Interviewer: The target is a PAS domain-containing protein from Pseudomonadota, and the binder is a small helical protein covering a patch of helices, strands and loops on it. The two chains are these.
Target: MGEETFHPDTRALLAYGRALAGAPGATPKKGGADQVLERLFVIERTKEGRMPIRTFGQDLVKVFGRDLREHDFARFFLAPDLALMNALIDASAAAGEPAIARVTAETVCGRKLGAEILLTPLKIDATLGNRYLGLFQALGGEHFLGGRNVQFLRLGSLHPPAAKTPKAMRLVVVND
Starting binder: VKELAERILDEAARLGKKYLSPKAQRFFLDFIQDFREDLPDSLEAVRQMAQELRNLFPILAFFFPSEEVRRRRRQ

Predicted structure:
Amino acid sequence: MGEETFHPDTRALLAYGRALAGAPGATPKKGGADQVLERLFVIERTKEGRMPIRTFGQDLVKVFGRDLREHDFARFFLAPDLALMNALIDASAAAGEPAIARVTAETVCGRKLGAEILLTPLKIDATLGNRYLGLFQALGGEHFLGGRNVQFLRLGSLHPPAAKTPKAMRLVVVND
Amino acid sequence: VKELAERILDEAARLGKKYLSPKAQRFFLDFIQDFREDLPDSLEAVRQMAQELRNLFPILAFFFPSEEVRRRRRQ
């Protein structure tokens, strides 16, 4: 799976995070500066298995339809998908590099939007830390349904860190 | 311990105001405010907070620098 299939803003943050981990690569080009900022968020992973959203840009309010503070990011995923997302996040934390999930975001009325979610750990080498910087990047249809609430995120594919990814973690093939 | 945490948060806020664009400052200050509302109360928790700040700040500064930093990069 080539990185050229991700949205340019996703690729920029991916390249930066890989460069910080010491992976060889070009310096990422700046995307649409402040607009990328509006799609950023921070989650915490608590010991109780919740993922409260601690900080978020305003474009996430447009997608999810409300102030997201303290809302549980994990509740957007059904249990099988949540287990895979936790494995992806664990792989990202272990490598100190970003990971990406492609998802389908679904509204209460059944409308669907494809998206990429990048997550990168804010703690390195910590056994207890669990805050992650995230990017929510819609794939086309940036005017997602006029403020309708996204209710579910359905996992399409997982893209763990390439440098340290066991082959078992690459079982999901991206054919979207 | 809480006093140490507040000093770290104050210094992080100062750096954000100096090096980040106005919108990135707001994002970073909101991140900081989450800690101010529930200050770490152990040295290990302070260390973890400091590490998260050290990792988040450079990302924001790289992608969303202040106009002052942008001008210096052109020289």
What does that patch look like?

Designer: Mostly greasy, with charge around it. Target residues Leu37, Leu40, Val42, Phe56 and Leu133 offer hydrophobic surface, as do Ala12, Leu13 and Tyr16. Around them lie acids Asp34 and Glu38, bases Lys30, Arg54, Lys123 and Arg131, and a loop with Gly31 and Gly32. Binder helices 2 and 3 do most of the covering. All structures and outcomes here are computed, not measured, so experiments might disagree. A mutant becomes the baseline only if it is predicted to bind better.

Interviewer: Weaker or stronger in prediction: the binder with p.Ala24Met/p.Asp34His/p.Phe63Glu?

Designer: Weaker, by prediction. Met24 still rests on target Leu37. His34 touches Arg54 but loses Asp34's salt bridges to Arg54 and Arg131. Phe63 sat against Ala12, Leu13 and Tyr16; Glu63 has no lasting contact, and the whole pose shifts. A charged side chain probably suits that greasy pocket poorly, though the three swaps can't be separated. The baseline stays.

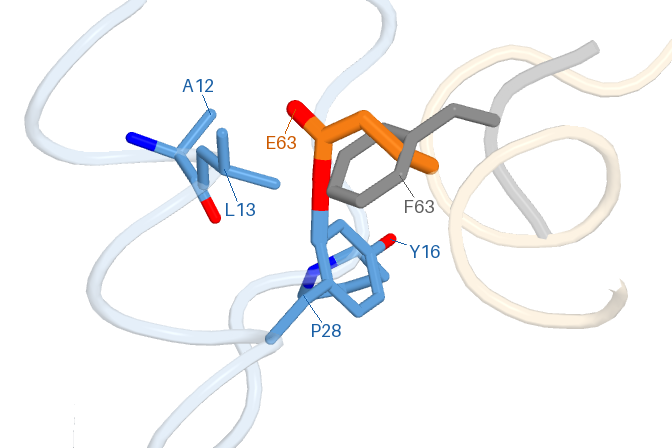
p.Phe63Glu near target Ala12, Leu13 and Tyr16, with the old side chain gray, the new one orange and the target blue. Dashes in these pictures mark polar contacts in a single prediction; a bond that most other predictions lack is treated as absent in the text.

Interviewer: What would you expect if p.Asn55Asp, on helix 3, were applied to the binder?

Designer: Expect much weaker binding, according to the model. In the baseline, Asn55's side chain hydrogen-bonds to the backbone of target Leu122 and packs against it. With Asp55, no dependable arrangement emerges. The two side chains are similar in size, so the added negative charge is the likely problem.

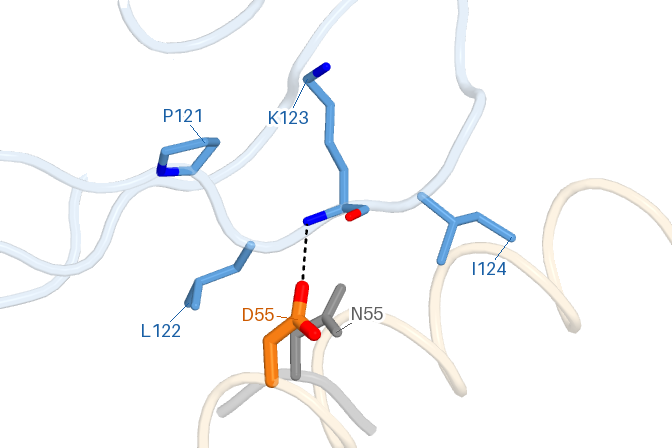
p.Asn55Asp beside target Leu122 and Lys123.

Interviewer: Does p.Phe27Ala, on helix 2, strengthen the predicted hold on the target?

Designer: No, predicted binding gets far weaker. Phe27 reaches Leu37, Leu40, Phe41, Val42, Thr55, Phe56 and Leu133, the broadest set of contacts in the binder. With Ala27 the model can't place the complex reliably. Alanine is probably too small to fill that space.

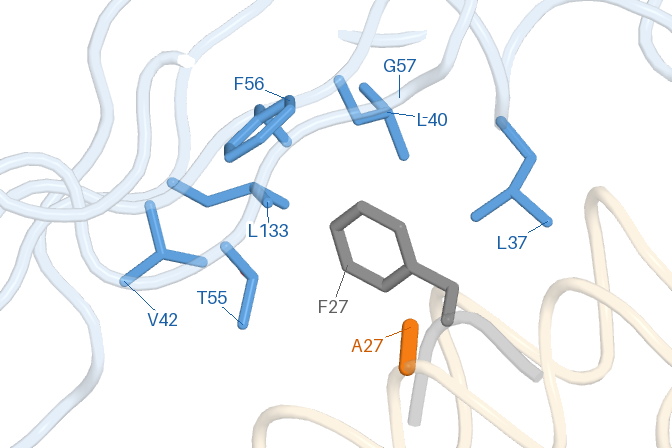
p.Phe27Ala among target Leu37, Leu40, Val42, Phe56 and Leu133.

Interviewer: After the p.Ile59Thr swap on helix 3, is predicted binding going down?

Designer: No, it goes up instead. Thr59 gives up Ile59's contact with Leu133 but still packs against Tyr16, and its backbone now hydrogen-bonds there, while Pro58's backbone bond to Tyr16 disappears. Elsewhere, Glu52's side chain bonds to the backbone of Arg131, and Phe62 and Phe63 form backbone pairs with Gly31 and Gly32. These extra hydrogen bonds may outweigh the lost greasy contact. Thr59 joins the baseline.

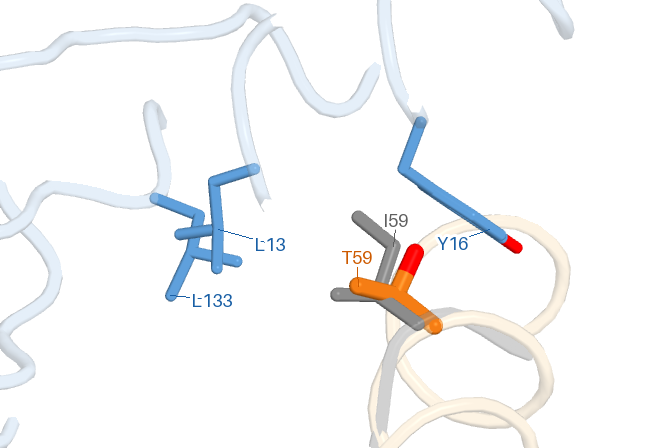
p.Ile59Thr near target Leu13, Tyr16 and Leu133.

Interviewer: If the p.Glu37Asp/p.Leu60Met/p.Arg73Glu mutant were made, would it be predicted to lose grip?

Designer: No, its grip is predicted to tighten. Asp37 loses Glu37's salt bridge to target Arg69, and Met60, like Leu60, only grazes Leu37 and Leu40. On helix 4, Arg73 sat close to Lys30, positive beside positive; Glu73 makes a salt bridge there. That charge reversal is a plausible source of the gain, but the swaps came together. All three enter the baseline.

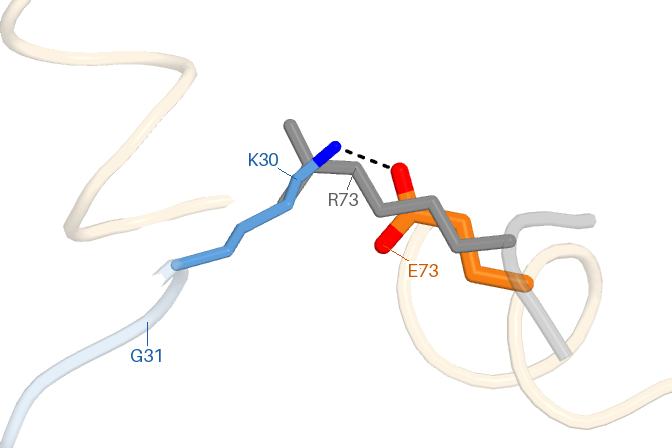
p.Arg73Glu beside target Lys30 and Gly31.

Interviewer: Weaker or stronger by prediction: p.Pro58Tyr/p.Met60Trp/p.Phe62Glu, all on helix 3?

Designer: Far weaker, the model says. Pro58 and Met60 have only marginal contacts, but Phe62 packs against Tyr16, Pro28, Lys29 and Lys30 and shares a backbone hydrogen bond with Gly31. The mutant yields no trustworthy pose. Losing the aromatic ring at 62 may matter, even with lysines nearby, but the two bulky newcomers could contribute.

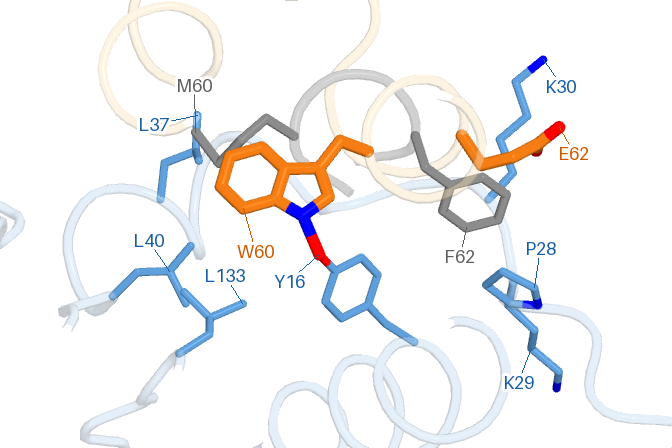
p.Phe62Glu and p.Met60Trp near target Tyr16, Pro28, Lys30, Leu37 and Leu40.

Interviewer: What would you expect from p.Glu52Tyr/p.Phe62Trp/p.Phe63His against the target?

Designer: Expect much weaker binding, on the model's evidence. Glu52 has salt bridges to Lys123 and Arg131, Phe62 covers the Pro28 to Lys30 loop, and Phe63 fills the pocket by Ala12, Leu13 and Tyr16. The mutant's interface can't be modelled with confidence. Glu52's lost charge is one possible cause among three.

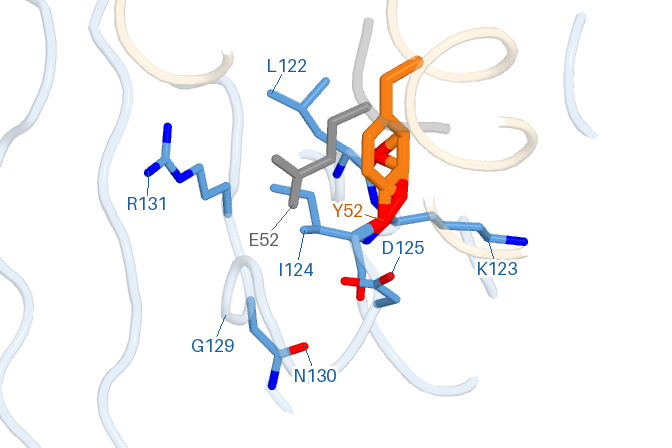
p.Glu52Tyr near target Leu122, Lys123 and Arg131.

Interviewer: Does p.Ala24Val/p.Phe64Met strengthen the predicted hold?

Designer: No, predicted binding becomes far weaker. Ala24 is a small contact on Leu37, while Phe64 packs against Val36, Leu37 and Leu40. No reliable pose remains. Methionine is greasy but lacks Phe64's aromatic ring, which may count here; valine's extra bulk at 24 could also be to blame.

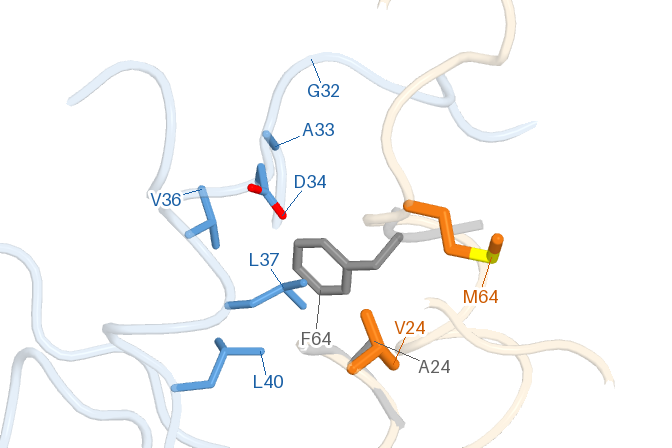
p.Phe64Met and p.Ala24Val near target Val36, Leu37 and Leu40.

Interviewer: And after p.Asp34Ser/p.Phe63Asp, does predicted binding go down?

Designer: Yes, a long way down. Ser34 keeps only a backbone hydrogen bond to Arg131, where Asp34 had salt bridges to Arg54, Arg69 and Arg131. Asp63 holds nothing steadily. The pose shifts, and Phe27 loses Leu133 while Phe31 and Phe35 lose Arg131. Removing a charge that faces arginines and placing one in a greasy pocket both look unfavorable.

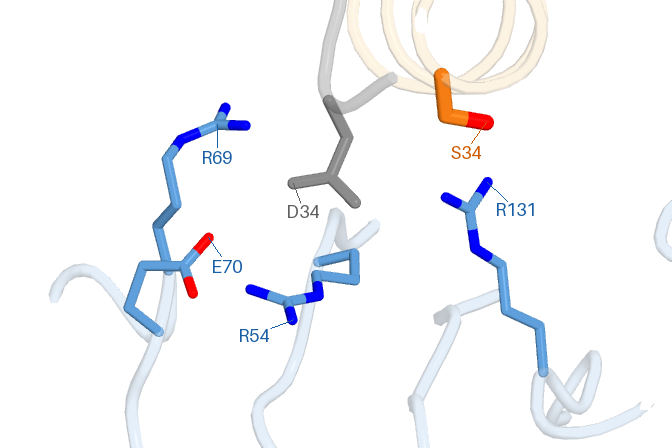
p.Asp34Ser near target Arg54, Arg69, Glu70 and Arg131.

Interviewer: Would the p.Ser21Pro/p.Lys23Arg mutant lose its predicted grip?

Designer: Yes, its grip is predicted to loosen greatly. Ser21 hardly contacts Asp34, and Pro21 contacts nothing steadily. Lys23 packs on Asp34 and bridges to Glu38; Arg23 merely brushes both. The backbone bonds from Phe62 and Phe63 to Gly31 and Gly32 vanish too. Arginine keeps the positive charge, so charge alone doesn't explain the drop.

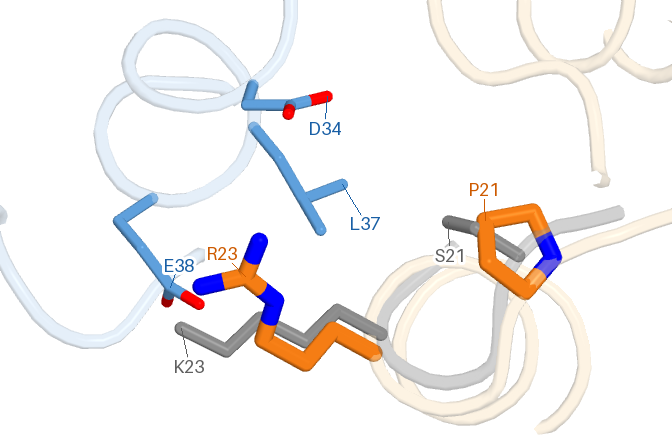
p.Lys23Arg and p.Ser21Pro near target Asp34, Leu37 and Glu38.

Interviewer: Weaker or stronger in the model: p.Asp30Lys/p.Leu56Val/p.Phe63Leu?

Designer: Much weaker, as predicted. Asp30 has only slight contact with Thr55, Leu56 packs on Leu122 and Leu133, and Phe63 fills its usual pocket. The model finds no convincing complex. Leu63 is still greasy, so the missing aromatic ring may matter, but the contacts can't single out one swap.

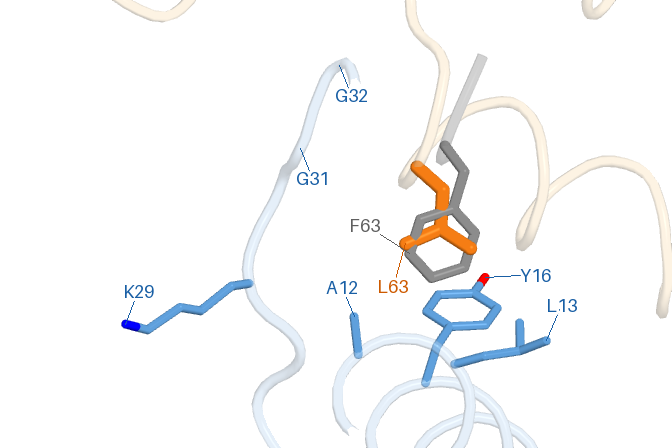
p.Phe63Leu near target Ala12, Leu13, Tyr16 and Gly32.

Interviewer: What would you expect of p.Phe31Tyr/p.Leu56Ile/p.Phe64Met?

Designer: Expect far weaker binding, by prediction. Phe31 packs on Val42, Leu122 and Arg131, Leu56 on Leu122 and Leu133, and Phe64 on Val36, Leu37 and Leu40. Again, the pose can't be trusted. These are mild changes in greasy places, suggesting a tight fit, but which one hurts is unresolved.

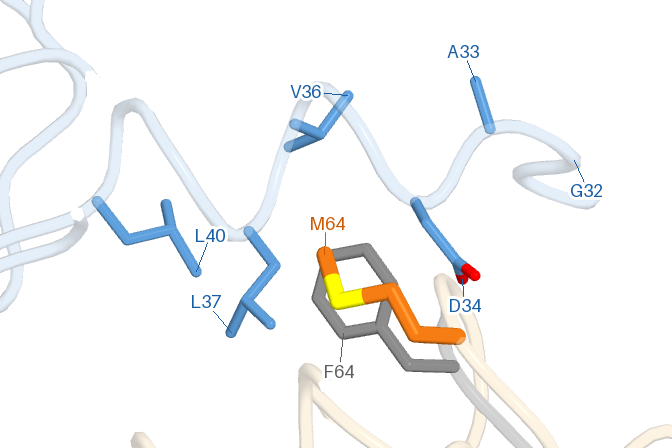
p.Phe64Met near target Val36, Leu37 and Leu40.

Interviewer: Does p.Lys23Met/p.Asp34Gln improve the predicted hold?

Designer: No, predicted binding gets weaker. Met23 still packs on Asp34 and Glu38 but can't keep the salt bridge to Glu38. Gln34 gains hydrogen bonds to Thr55 and the backbone of Arg54, yet loses every salt bridge to the arginines. Lost charge pairing at both positions is the likely reason.

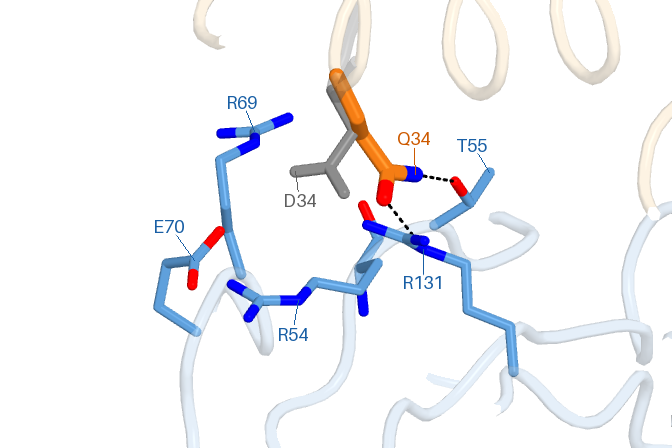
p.Asp34Gln near target Arg54, Thr55, Arg69 and Arg131.

Interviewer: After p.Lys23Glu/p.Phe35Tyr/p.Phe62Leu, is predicted binding going down?

Designer: Yes, sharply down. Glu23 only skims Leu37, and its negative charge probably suits a site with Asp34 and Glu38 badly. Tyr35 still packs on Arg131. Leu62 keeps Tyr16 and Pro28 but drops Lys29, Lys30 and the backbone bond to Gly31. The blame stays shared.

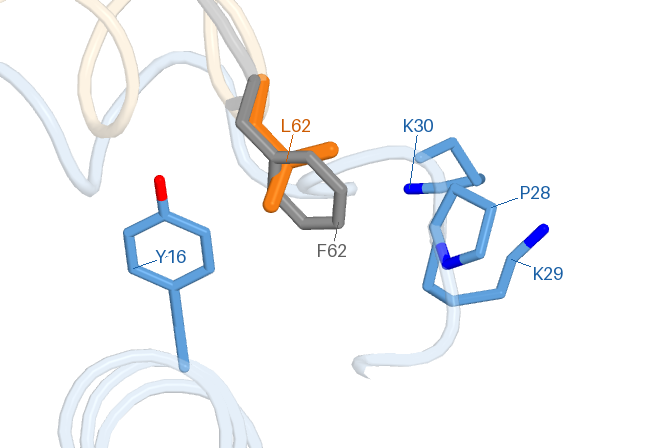
p.Phe62Leu near target Tyr16, Pro28, Lys29 and Lys30.

Interviewer: Would the p.Gln48Thr/p.Pro58Leu mutant, changed twice on helix 3, lose predicted grip?

Designer: No, its grip is predicted to tighten. Gln48 only packs on Lys123; Thr48 does so and adds a hydrogen bond. Leu58's backbone bonds to Tyr16, where Pro58 had slight contact. Glu52 stops packing on Lys123. The added hydrogen bonds may explain the gain, without showing which swap matters more. Both join the baseline.

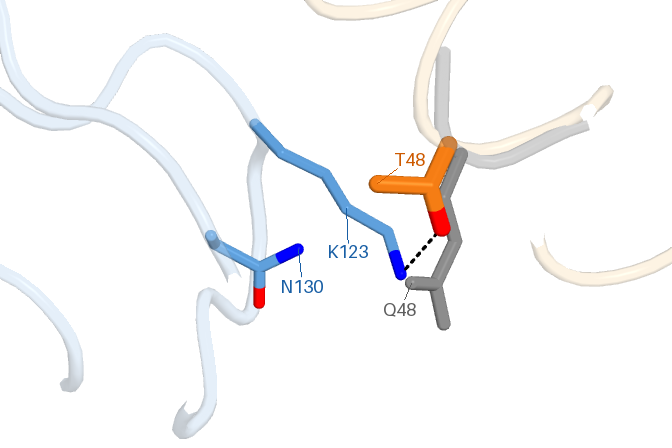
p.Gln48Thr near target Lys123 and Asn130.

Interviewer: Weaker or stronger by prediction: p.Asp34Asn/p.Glu52Tyr?

Designer: Weaker, the model suggests. Asn34 keeps a hydrogen bond to Arg131 but no salt bridge. Tyr52 packs on Leu122, Lys123 and Arg131 and bonds to the backbone of Gly129 and Arg131, yet Glu52's salt bridge is gone. Asp30 gains one to Arg69, while Asn55 and Leu56 lose Leu122. Giving up two acids that face arginine probably costs more than the new contacts return.

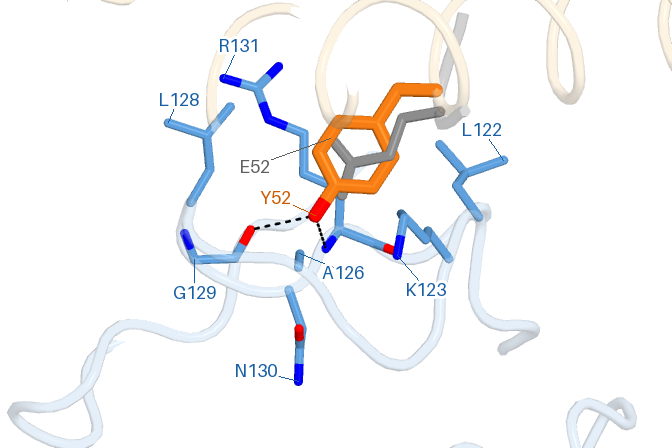
p.Glu52Tyr near target Leu122, Lys123, Gly129 and Arg131.

Interviewer: What would you expect from p.Phe62Gln alone?

Designer: Expect weaker binding, according to the prediction. Gln62 hydrogen-bonds to the backbone of Pro28 and Lys29 and keeps the Gly31 backbone bond, but no longer packs on Pro28 or Lys29. Thr59's backbone bond to Tyr16 also goes. Polar contacts apparently don't replace the aromatic ring.

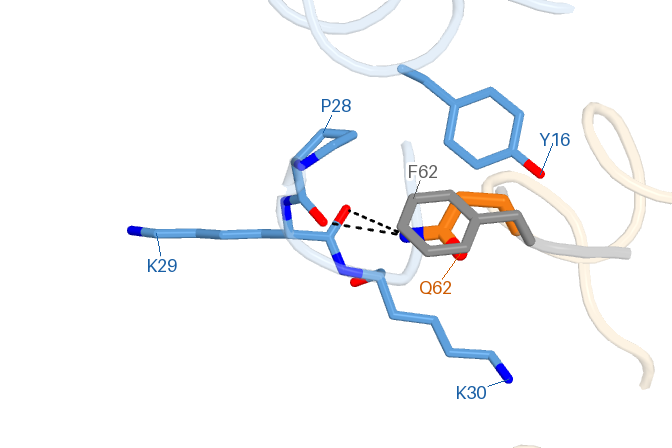
p.Phe62Gln near target Tyr16, Pro28, Lys29 and Lys30.

Interviewer: Does p.Asp34Trp/p.Leu58Met/p.Phe62Tyr strengthen the predicted hold?

Designer: No, predicted binding gets weaker. Met58 keeps the backbone bond to Tyr16, and Tyr62 keeps Phe62's contacts while adding a hydrogen bond to the backbone of Pro28. Trp34 packs on Arg54 but has no salt bridges. That lost charge is the clearest deficit, though no mutant isolates it.

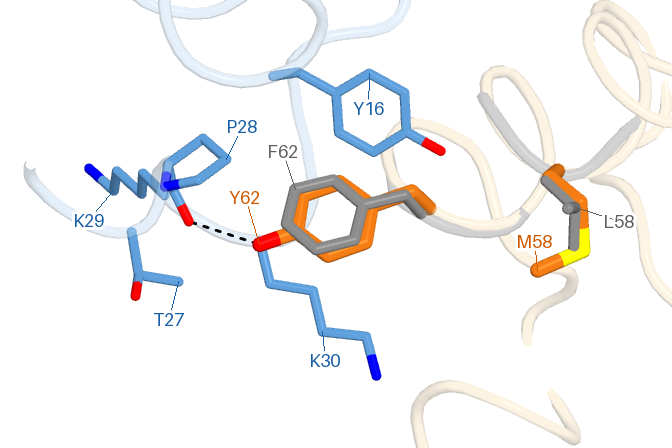
p.Phe62Tyr and p.Leu58Met near target Tyr16, Pro28, Lys29 and Lys30.

Interviewer: So which design finishes best?

Designer: The baseline carrying p.Glu37Asp, p.Gln48Thr, p.Pro58Leu, p.Ile59Thr, p.Leu60Met and p.Arg73Glu. It is predicted to bind far better than the start, though whether it really binds is unknown.
Final binder: VKELAERILDEAARLGKKYLSPKAQRFFLDFIQDFRDDLPDSLEAVRTMAQELRNLFLTMAFFFPSEEVRRRERQ

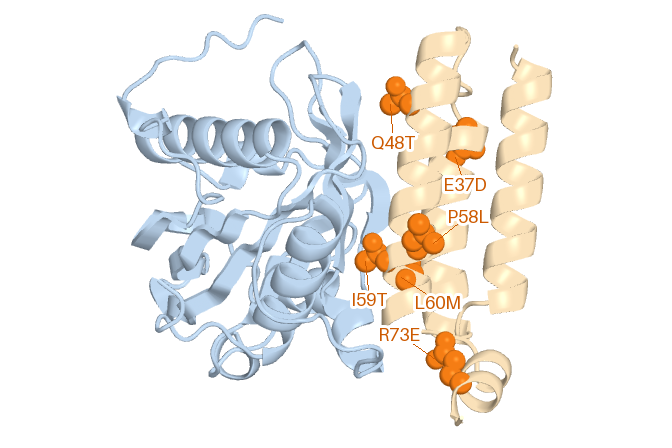
The whole final complex, target pale blue and binder pale orange, with side chains that differ from the start as orange spheres.

Interviewer: What does this target want from a binder?

Designer: The predictions favor a large aromatic at 27, where alanine alone is ruinous, and phenylalanine at 62, where glutamine alone weakens binding and four other replacements fail in company. Phenylalanine also looks best at 63 and 64, though every test there came with other swaps. Position 55 favors neutral asparagine over aspartate.

Charge should answer charge. Aspartate at 34 faces arginines, and none of five replacements helps; glutamate at 52 and lysine at 23 also appear worth keeping, with less certainty because their swaps were always combined. Glutamate at 73 suits Lys30. At the edge of helix 3, threonine at 59 is favored on its own evidence, while threonine at 48 and leucine at 58 are favored as a pair.

What to avoid, on these predictions: acids in the pocket at 63, a negative charge at 23, and trading salt bridges for neutral hydrogen bonds at 34.